# Design review: an antibody Fv against canine interleukin-4

The target is interleukin-4 from Canis lupus familiaris.

Target sequence: HNFNITIKEIIKMLNILTARNDSCMELTVKDVFTAPKNTSDKEIFCRAATVLRQIYTHNCSNRYLRGLYRNLSSMANKTCSMNEIKKSTLKDFLERLKVIMQKKYYRH

Starting Fv, numbered sequentially along each chain: VH: EVQLVQSGAEVKKPGESLKISCKGSGYTFTSSGIGWVRQMPGKGLEWMGDIIPKYDIITYSEKFKVQVTISADKSISTAYLQWSSLKASDTAMYYCARGLGPSDDFLSDILAYWGQGTLVTVSS VL: DIVMTQTPLSLSVTPGQPASISCRSSQSVVFEDDDHLLHWYLQKPGQSPQLLIYKASNRFSGVPDRFSGSGSGTDFTLKISRVEAEDVGVYYCSQTRYDPITFGQGTKVEIK

A model of the two together, with the target as the first chain:
């Protein structure tokens, strides 16, 4: 399984999602990117995938969110900690995730 | 004109805490990343880590990640480098620097605009 | 970590003469076959480092055209066509292709 190909697909889906302007982007989600310094990539991917799973309960799922979830899950730990109390919008979450993935892509 | 102004020189004892600052002006602070570079007396340059203030995304060199904390306050256009317990071996010049390009691009890693440096002296 | 090796470590130059500094990386610093993520800095005495050349051959804003960079992959060169007194200092190469970002050990340039 090619790490860089999967990251590239994730970035593509994030570009499409962050360009959208719909009411789902204002959903409040957990800000899972304030994790401790030692958080592994697999843990980050697991936390991001977990946030996306909660979106299904708000009837906001679409093919790009499902594809994003699948790609993140393929790179993730089976389980992860979700004790974050800070919140953000789905739009801010997706934009932060995009920058994280871009940085991993061009530095790997 | 892009400027990074760092806080003044510090003289500290081992075990003390310290937080030094880097204030950016002449550009939109959130548009680019800020890196931190250490220079020990008479030695070369060492990258410590960087921050993307827009998203609060922080990357540490493995060498430094348990020793320092990098942060930023967007509301005052300021980045920080912080120690909870200084050691004599932390005696060095510390530079902040802004990337050449936007924070979502690899040009952000190219340190184009540098602060004047903050000399930290830690002695028993 | 990517090791950046500079040669020479020290260089004394008569004013008006050319100078050349070599930088070799322990691995290729090419990103996606296009970008050579190798950069050159000058640290003048008592000053902060300043960017001279980025991505192997691009002069940063305000850098005189007597400075030029070349090379690819693992082998890079900084050239100063005619050294001036204000060019004195320590020159560093740096790579940003891989974490951690690393610098060469520096080349001290002096006027003879």
């Amino acid at each position: 399984h090619n790490f860089n190909i999967t990251i590239k697909e994730i970035i593509k889906m994030l570009n499409i999602l962050t360009a959208r302007n719909d009411s789902c982007m204002e959903l409040t989600v957990k800000d899972v990117f304030t994790a401790p310094k030692n958080t592994s990539d697999k843990e980050i991917f697991c936390r991001a995938a977990t946030v996306l799973r909660q979106i299904y309960t708000h009837n906001c799922s679409n093919r790009y969110l499902r594809g994003l979830y699948r790609n993140l899950s393929s790179m993730a730990n089976k389980t992860c900690s979700m004790n974050e109390i800070k919140k953000s919008t789905l739009k801010d979450f997706l934009e932060r995730l995009k920058v994280i993935m871009q940085k991993k892509y061009y530095r790997h | 004109e892009v400027q990074l102004v760092q806080s003044g020189a510090e003289v500290k004892k081992p075990g003390e805490s310290l937080k030094i600052s880097c204030k950016g002006s002449g550009y939109t602070f959130t548009s680019s990343g800020i890196g931190w570079v250490r220079q020990m007396p008479g030695k070369g340059l060492e990258w410590m880590g960087d921050i993307i203030p827009k998203y609060d995304i922080i990357t540490y060199s493995e060498k430094f990640k348990v020793q320092v904390t990098i942060s930023a306050d967007k509301s005052i256009s300021t980045a920080y480098l912080q120690w909870s317990s200084l050691k004599a071996s932390d005696t060095a010049m510390y530079y902040c620097a802004r990337g050449l390009g936007p924070s979502d691009d690899f040009l952000s890693d190219i340190l184009a605009y540098w602060g004047q440096g903050t000399l930290v002296t830690v002695s028993s | 970590d990517i090791v950046m090796t500079q040669t020479p470590l020290s260089l004394s130059v008569t004013p008006g003469q050319p100078a050349s500094i070599s930088c070799r990386s322990s691995q290729s610093v090419v990103f996606e076959d296009d970008d050579h993520l190798l950069h050159w800095y000058l640290q003048k005495p008592g000053q902060s480092p300043q960017l001279l050349i980025y991505k192997a051959s691009n002069r940063f804003s305000g850098v005189p055209d007597r400075f030029s960079g070349s090379g690819s992959g693992t082998d890079f060169t900084l050239k100063i066509s005619r050294v001036e007194a204000e060019d004195v200092g320590v020159y560093y190469c740096s790579q940003t292709r891989y974490d951690p970002i690393t610098f060469g050990q520096g080349t001290k340039v002096e006027i003879k």

All structures and binding effects here are computed rather than measured, with a model scoring each interface.

## Heavy CDR-H2 and CDR-H3

Step 1 combines heavy Y55F, F106S and S108D, and predicted affinity is far lower than at the start. Heavy Y55 originally lies against target E95, R96 and V99, heavy F106 meets target Y106, and heavy S108 has no stable partner. The variant cannot be placed reliably on the target, so its contacts offer no explanation. The start remains the running best.

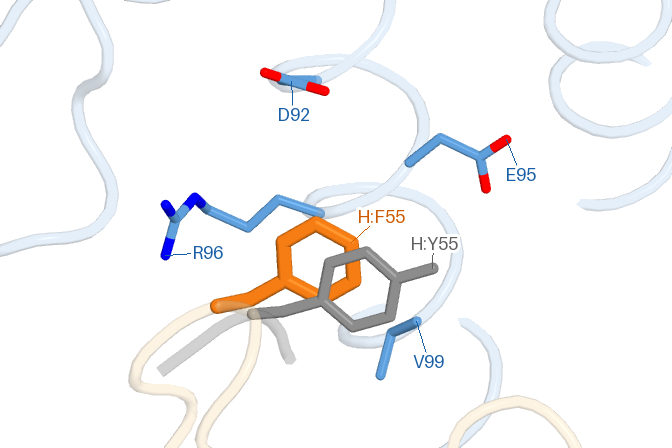
Heavy Y55F beside target D92, E95, R96 and V99, with the old side chain gray, the new one orange and target residues blue. The close-ups each come from a single predicted structure, whose polar contacts are dashed; only those that persist from model to model count as bonds in the text.

Step 2 makes heavy Y55F, D105I and F106S with light E32S, and is predicted to improve binding. Where heavy D105 only grazes target Y106, isoleucine rests against Q102, K103 and Y106, plausibly because a nonpolar side chain suits their carbon-rich portions. Heavy F55 keeps the tyrosine's contacts, including a backbone hydrogen bond to target R96, which heavy I57 now also reaches. Heavy S106 and light S32 give up contacts with target Y106 and Y105, respectively. No substitution is isolated, and all four enter the running best.

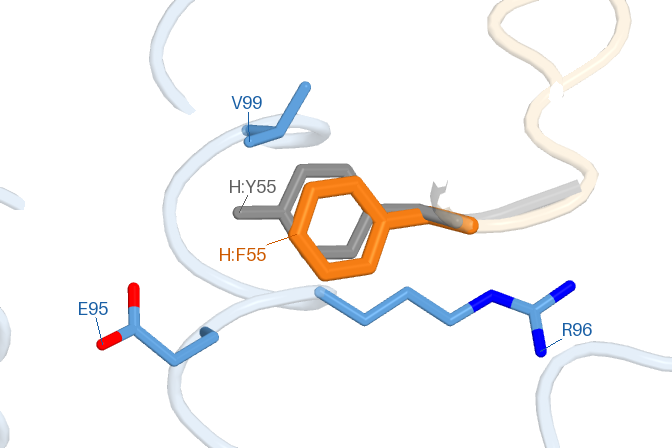
Heavy Y55F with target E95, R96 and V99.

Step 3, heavy L107A, leaves predicted affinity about the same. Neither side chain holds a contact with the target, suggesting that the leucine's bulk is dispensable. Elsewhere, heavy W47 meets target R107, while heavy I57 loses target R96 and heavy I105 loses target K103. The leucine stays.

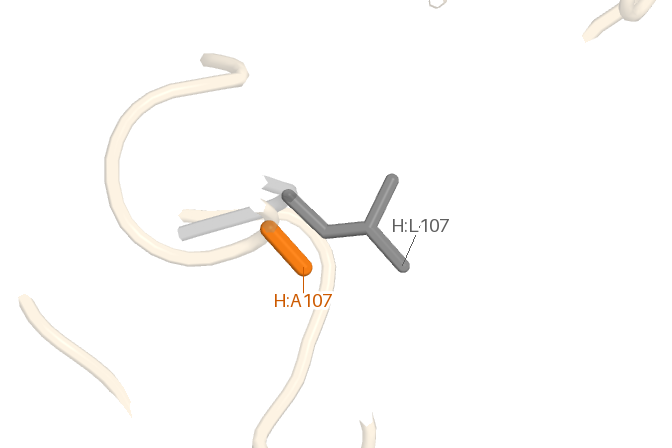
Heavy L107A, with no target residue near enough to draw.

## The loops around target Y106 and R107

Step 4 brings together heavy S108D, heavy L111F and light L37Y, for a large predicted loss. None of the replaced residues engages the target consistently, and the variant has no dependable binding geometry. Heavy S108D is shared with step 1, which makes it a suspect, though the larger rings could also disturb the loops.

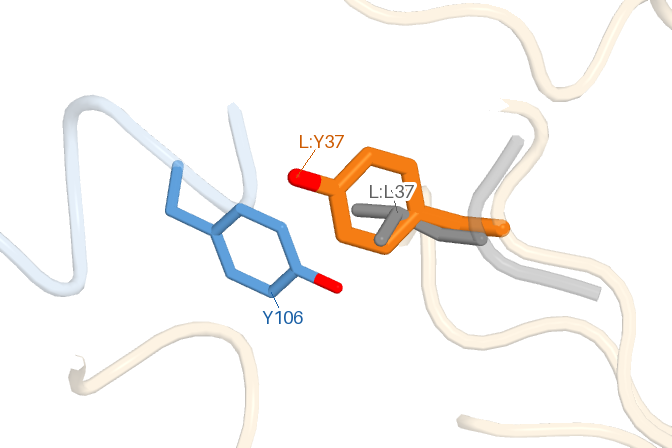
Light L37Y beside target Y106.

Step 5, light T96Q, R97Q and I101W, is far inferior by the score. In the running best, light R97 hydrogen-bonds to the backbone of target Y106, while light I101 sits against target R107 and light T96 brushes it. Changing all three may upset how CDR-L3 receives the target's tail, but the new placement is too uncertain to show this.

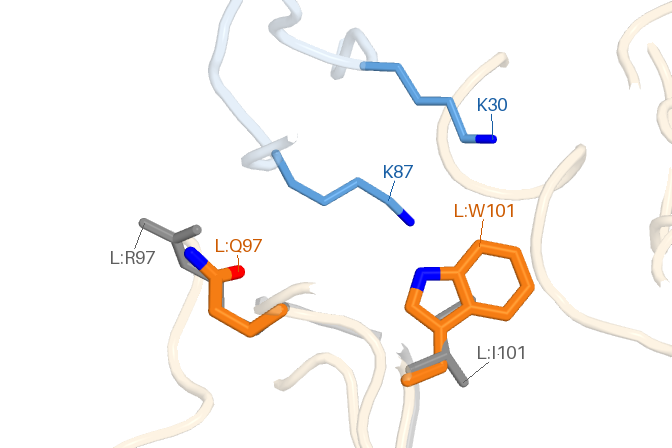
Light R97Q and I101W with target K30 and K87, the old binder overlaid on the new pose.

In step 6, heavy I52E, heavy D109A and light F31W are predicted to impair binding severely. Beforehand, heavy I52 touches target K103, heavy D109 forms a salt bridge with target R107, and light F31 lies against target Y105 and Y106. Charge and size change at several contacts together, and with no credible complex their effects cannot be separated.

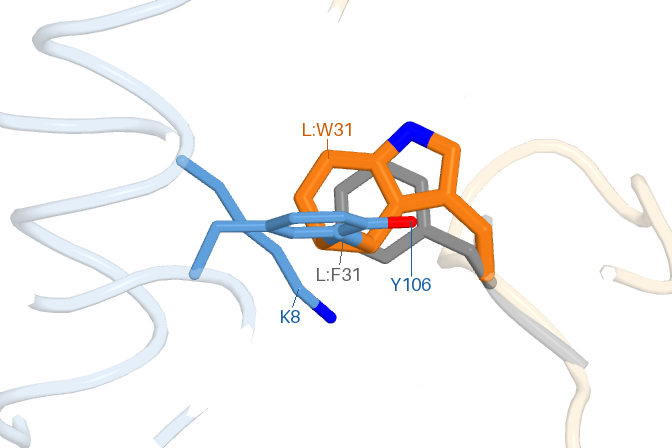
Light F31W with target K8 and Y106, the old binder overlaid on the new pose.

Step 7 makes heavy F55Y, G99L and I105D with light S32D, and predicted affinity is much lower. It removes the isoleucine that covers target Q102, K103 and Y106, and returns tyrosine to the site facing target E95, R96 and V99. Heavy G99 and light S32 have no regular partners, although replacing a glycine can strain a loop. No reliable arrangement emerges, and the step 2 design remains the running best.

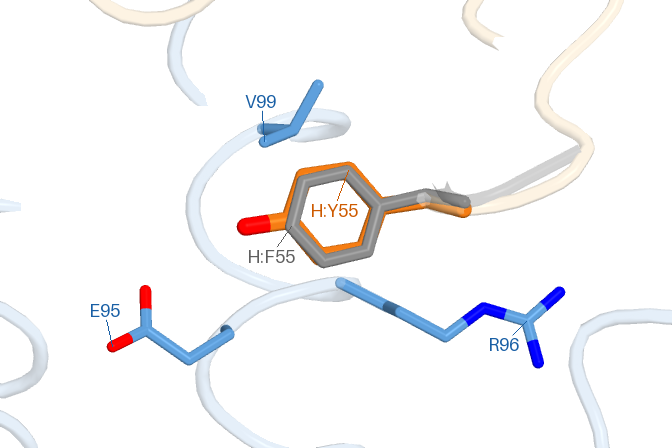
Heavy F55Y beside target E95, R96 and V99.

Step 8 tests light I101W alone and is about level by the score. Tryptophan meets target R107 as isoleucine does. Heavy S106 and light D35 gain hydrogen bonds to target Y106 and heavy I57 reaches target K103, while heavy F55 loses its backbone bond to target R96. The larger ring appears tolerated, so it is unlikely to explain step 5 by itself. It is not kept.

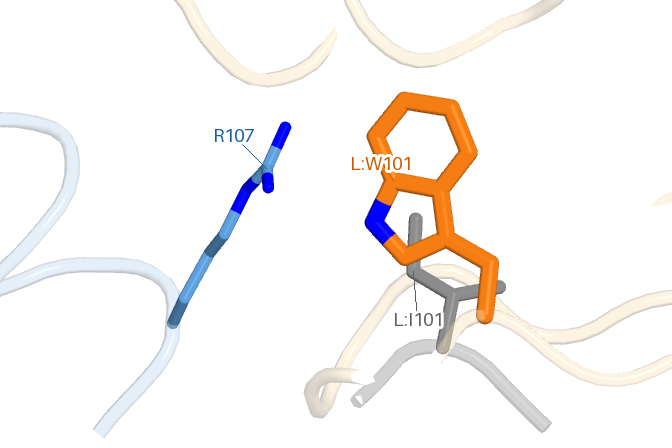
Light I101W next to target R107.

Step 9 combines heavy D109G with light L37Y and Y98G, giving a large predicted gain. Heavy G109 gives up the salt bridge to target R107 and only skims that residue. Light Y37 makes marginal contact with target Y106, and light G98 grazes target H108, where the tyrosine grazed both R107 and H108. Light R97 gains a backbone-to-backbone hydrogen bond with target H108, while light I101 loses its packing with target R107 and heavy I57 with target R96.

The two glycines may give the target's tail room to settle against CDR-L3, though no substitution can be credited alone. All three pass into the running best.

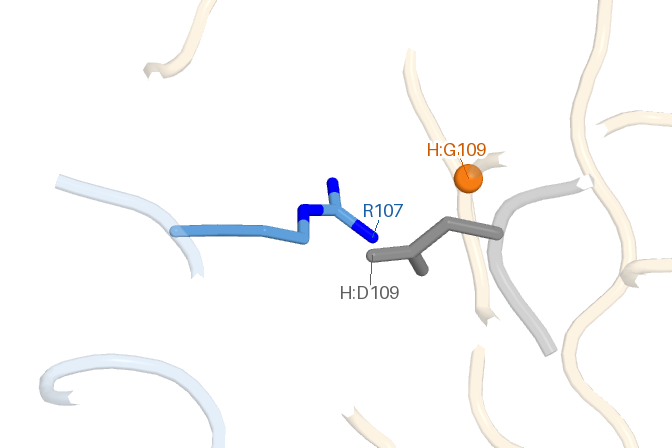
Heavy D109G next to target R107.

## Heavy CDR-H2 along the target helix

Step 10, heavy F55W, produces no clear change in predicted affinity. The larger ring still covers target E95, R96 and V99, and adds contact with D92 and a backbone hydrogen bond to R96. Among other shifts, heavy S106 gains a backbone bond to target R107, while light D99 stops packing against it. The extra reach brings no evident benefit, and phenylalanine stays.

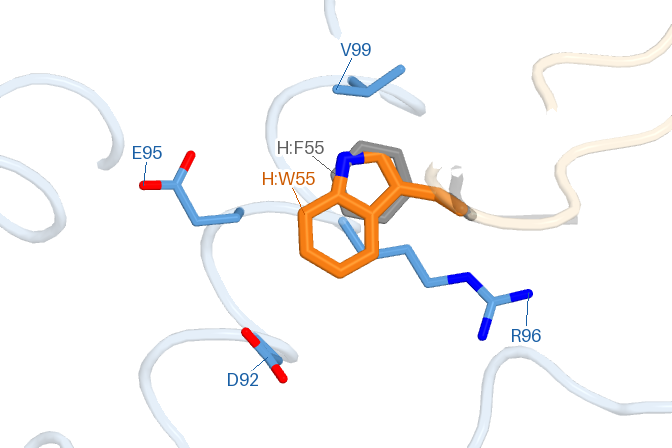
Heavy F55W with target D92, E95, R96 and V99.

With heavy D50Q, heavy S106V and light Y37M, step 11 is inferior by the score. Heavy D50 forms salt bridges with target K103 and R107, whereas neutral glutamine keeps only a hydrogen bond to R107. Heavy T59 also trades its hydrogen bond to target K103 for packing, and light M37 loses the faint contact with target Y106. Heavy V106 gains packing against target Q102 and K103. Lost charge pairing is a plausible cause, although it is not tested alone.

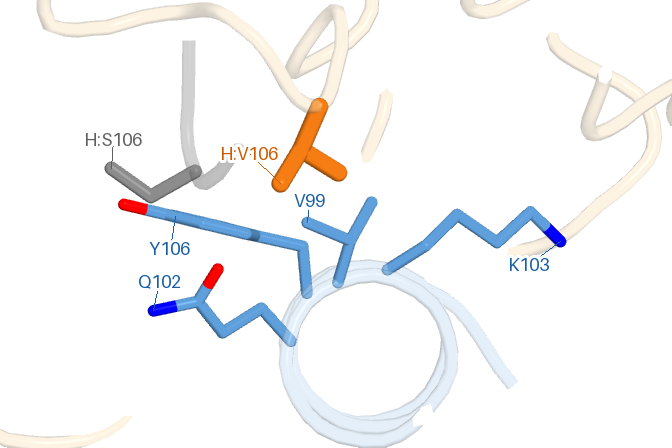
Heavy S106V with target V99, Q102, K103 and Y106, the old binder overlaid on the new pose.

## Light CDR-L1, CDR-L3 and the heavy loops

Step 12, light H36N, is predicted to impair binding greatly. The histidine has no lasting target contact, yet the asparagine variant cannot be positioned with confidence. Direct contacts do not explain this. The ring may support the shape of CDR-L1 or a neighbouring loop.

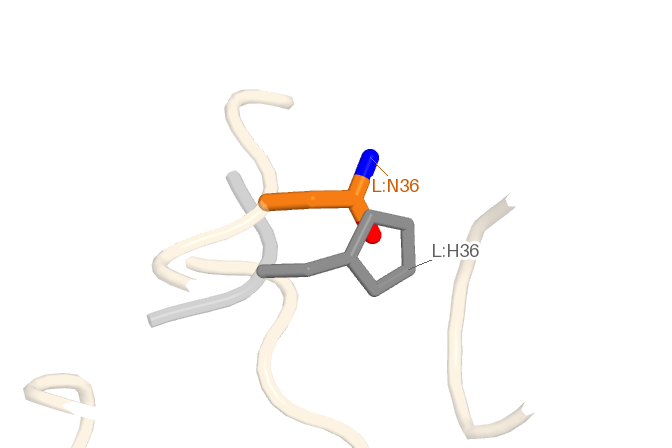
Light H36N, with no target residue near enough to draw.

Step 13 introduces heavy F55E with light R97Q and D99W, and the predicted loss is large. Glutamate replaces the ring lying on target E95, R96 and V99, and might be repelled by E95. The light substitutions remove the arginine bonded to target H108 and the aspartate paired with target R107. Any of these could matter, and the modelled complex is too uncertain to distinguish them.

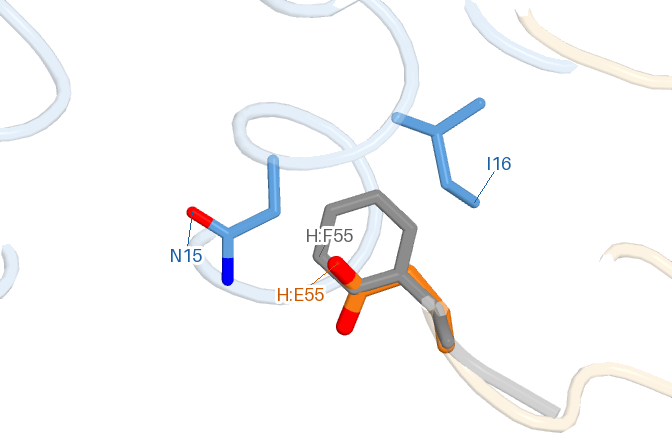
Heavy F55E with target N15 and I16, the old binder overlaid on the new pose.

In step 14, heavy S32Y, G101D, L107G and S108D give far lower predicted affinity. Of the original residues, only heavy S108 reaches the target, brushing R107, and the variant has no trustworthy placement. An altered CDR-H3 shape is a possible cause, since the loop loses one glycine, gains another and takes on two negative charges.

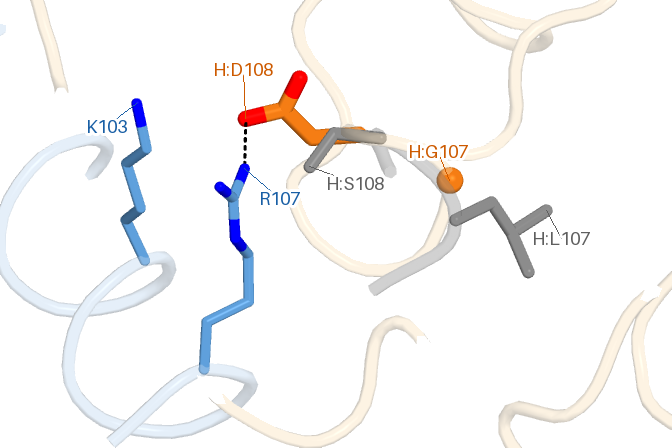
Heavy S108D and L107G with target K103 and R107.

Step 15 pairs heavy I105R and G109W with light S32Y and T96Y, and is markedly inferior by the score. In the running best, light S32 now hydrogen-bonds to target Y105, while heavy I105 has no persistent contact. Heavy G109 and light T96 both graze target R107, so large rings there might crowd the target's tail. There is no dependable new structure to confirm this.

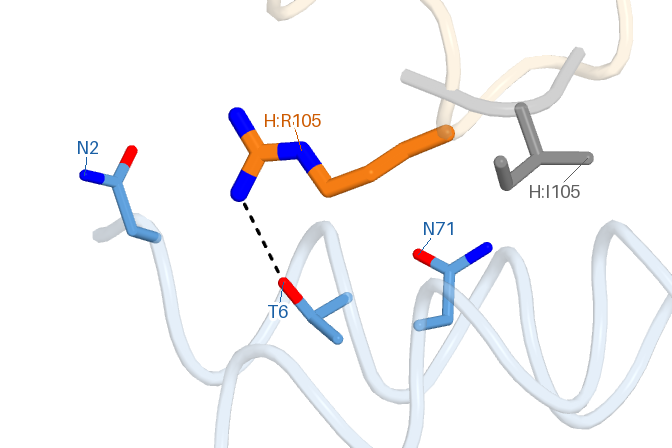
Heavy I105R with target N2, T6 and N71, the old binder overlaid on the new pose.

Step 16, heavy I52F, I105N and S106W with light S32Y, yields a large predicted loss. It replaces the serine bonded to target Y105, enlarges heavy I52 where it skims target V99 and K103, and changes two CDR-H3 residues that lack firm contacts. Added bulk may be responsible, but the variant's position is unresolved. The step 9 design is still the running best.

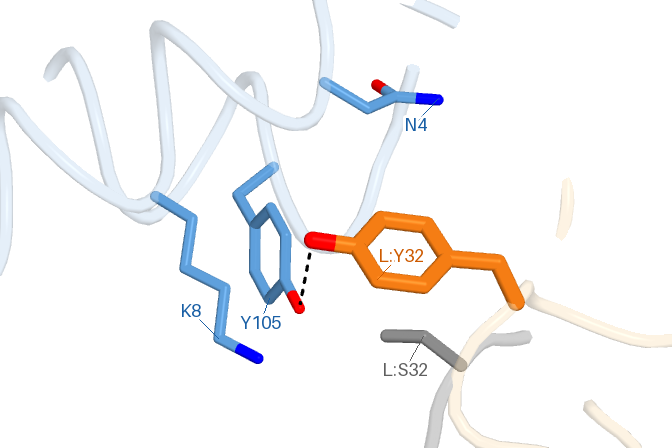
Light S32Y beside target N4, K8 and Y105.

## Heavy position 55 and the framework

Step 17 makes heavy F55Y alone, and predicted affinity is slightly higher. Tyrosine keeps the packing against target E95, R96 and V99 and regains the backbone hydrogen bond to R96. In the framework, heavy K65 and T69 gain hydrogen bonds to target K37. Its hydroxyl may suit this partly charged patch, but the backbone bond is an insufficient explanation, since tryptophan makes it without a gain. The substitution is kept.

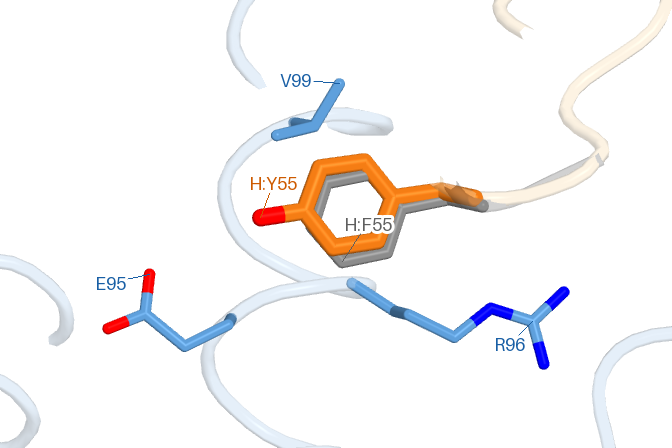
Heavy F55Y against target E95, R96 and V99.

## The whole interface

The step 17 design is the best overall, with predicted affinity far above the start and a moderately confident modelled interface. It carries heavy D105I, F106S and D109G, and light E32S, L37Y and Y98G.

Final sequence: VH: EVQLVQSGAEVKKPGESLKISCKGSGYTFTSSGIGWVRQMPGKGLEWMGDIIPKYDIITYSEKFKVQVTISADKSISTAYLQWSSLKASDTAMYYCARGLGPSDISLSGILAYWGQGTLVTVSS VL: DIVMTQTPLSLSVTPGQPASISCRSSQSVVFSDDDHYLHWYLQKPGQSPQLLIYKASNRFSGVPDRFSGSGSGTDFTLKISRVEAEDVGVYYCSQTRGDPITFGQGTKVEIK

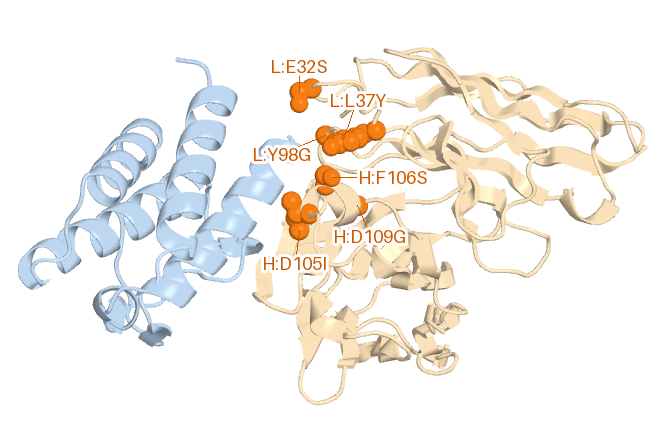
The whole final complex, with the target pale blue, the binder pale orange and side chains that differ from the start as orange spheres.

Along the target helix, the predictions favor an aromatic residue at heavy 55 over target E95, R96 and V99, with tyrosine narrowly ahead. Nonpolar side chains accompany it, heavy I57 against target V99 and I100, and heavy I105 near target Q102 and K103, although that contact varies between models. Acidic residues at heavy 50 and light 99 appear to suit the basic patch of target K103 and R107. Heavy T59 adds a hydrogen bond to target K103, and the heavy framework holds target K37.

Near the target's tail, the favored design sets the ring of light F31 against target Y105 and Y106, and bonds light R97 to the backbone of target Y106 and H108. Glycines at heavy 109 and light 98, together with light Y37, are favored as a set, even at the cost of a salt bridge.

The clearest substitution to avoid is light H36N. With less certainty, because they appear only in combinations, the predictions also disfavor heavy S108D, light R97Q, light S32Y, glutamate at heavy 55, and removing the charge at heavy 50 or light 99.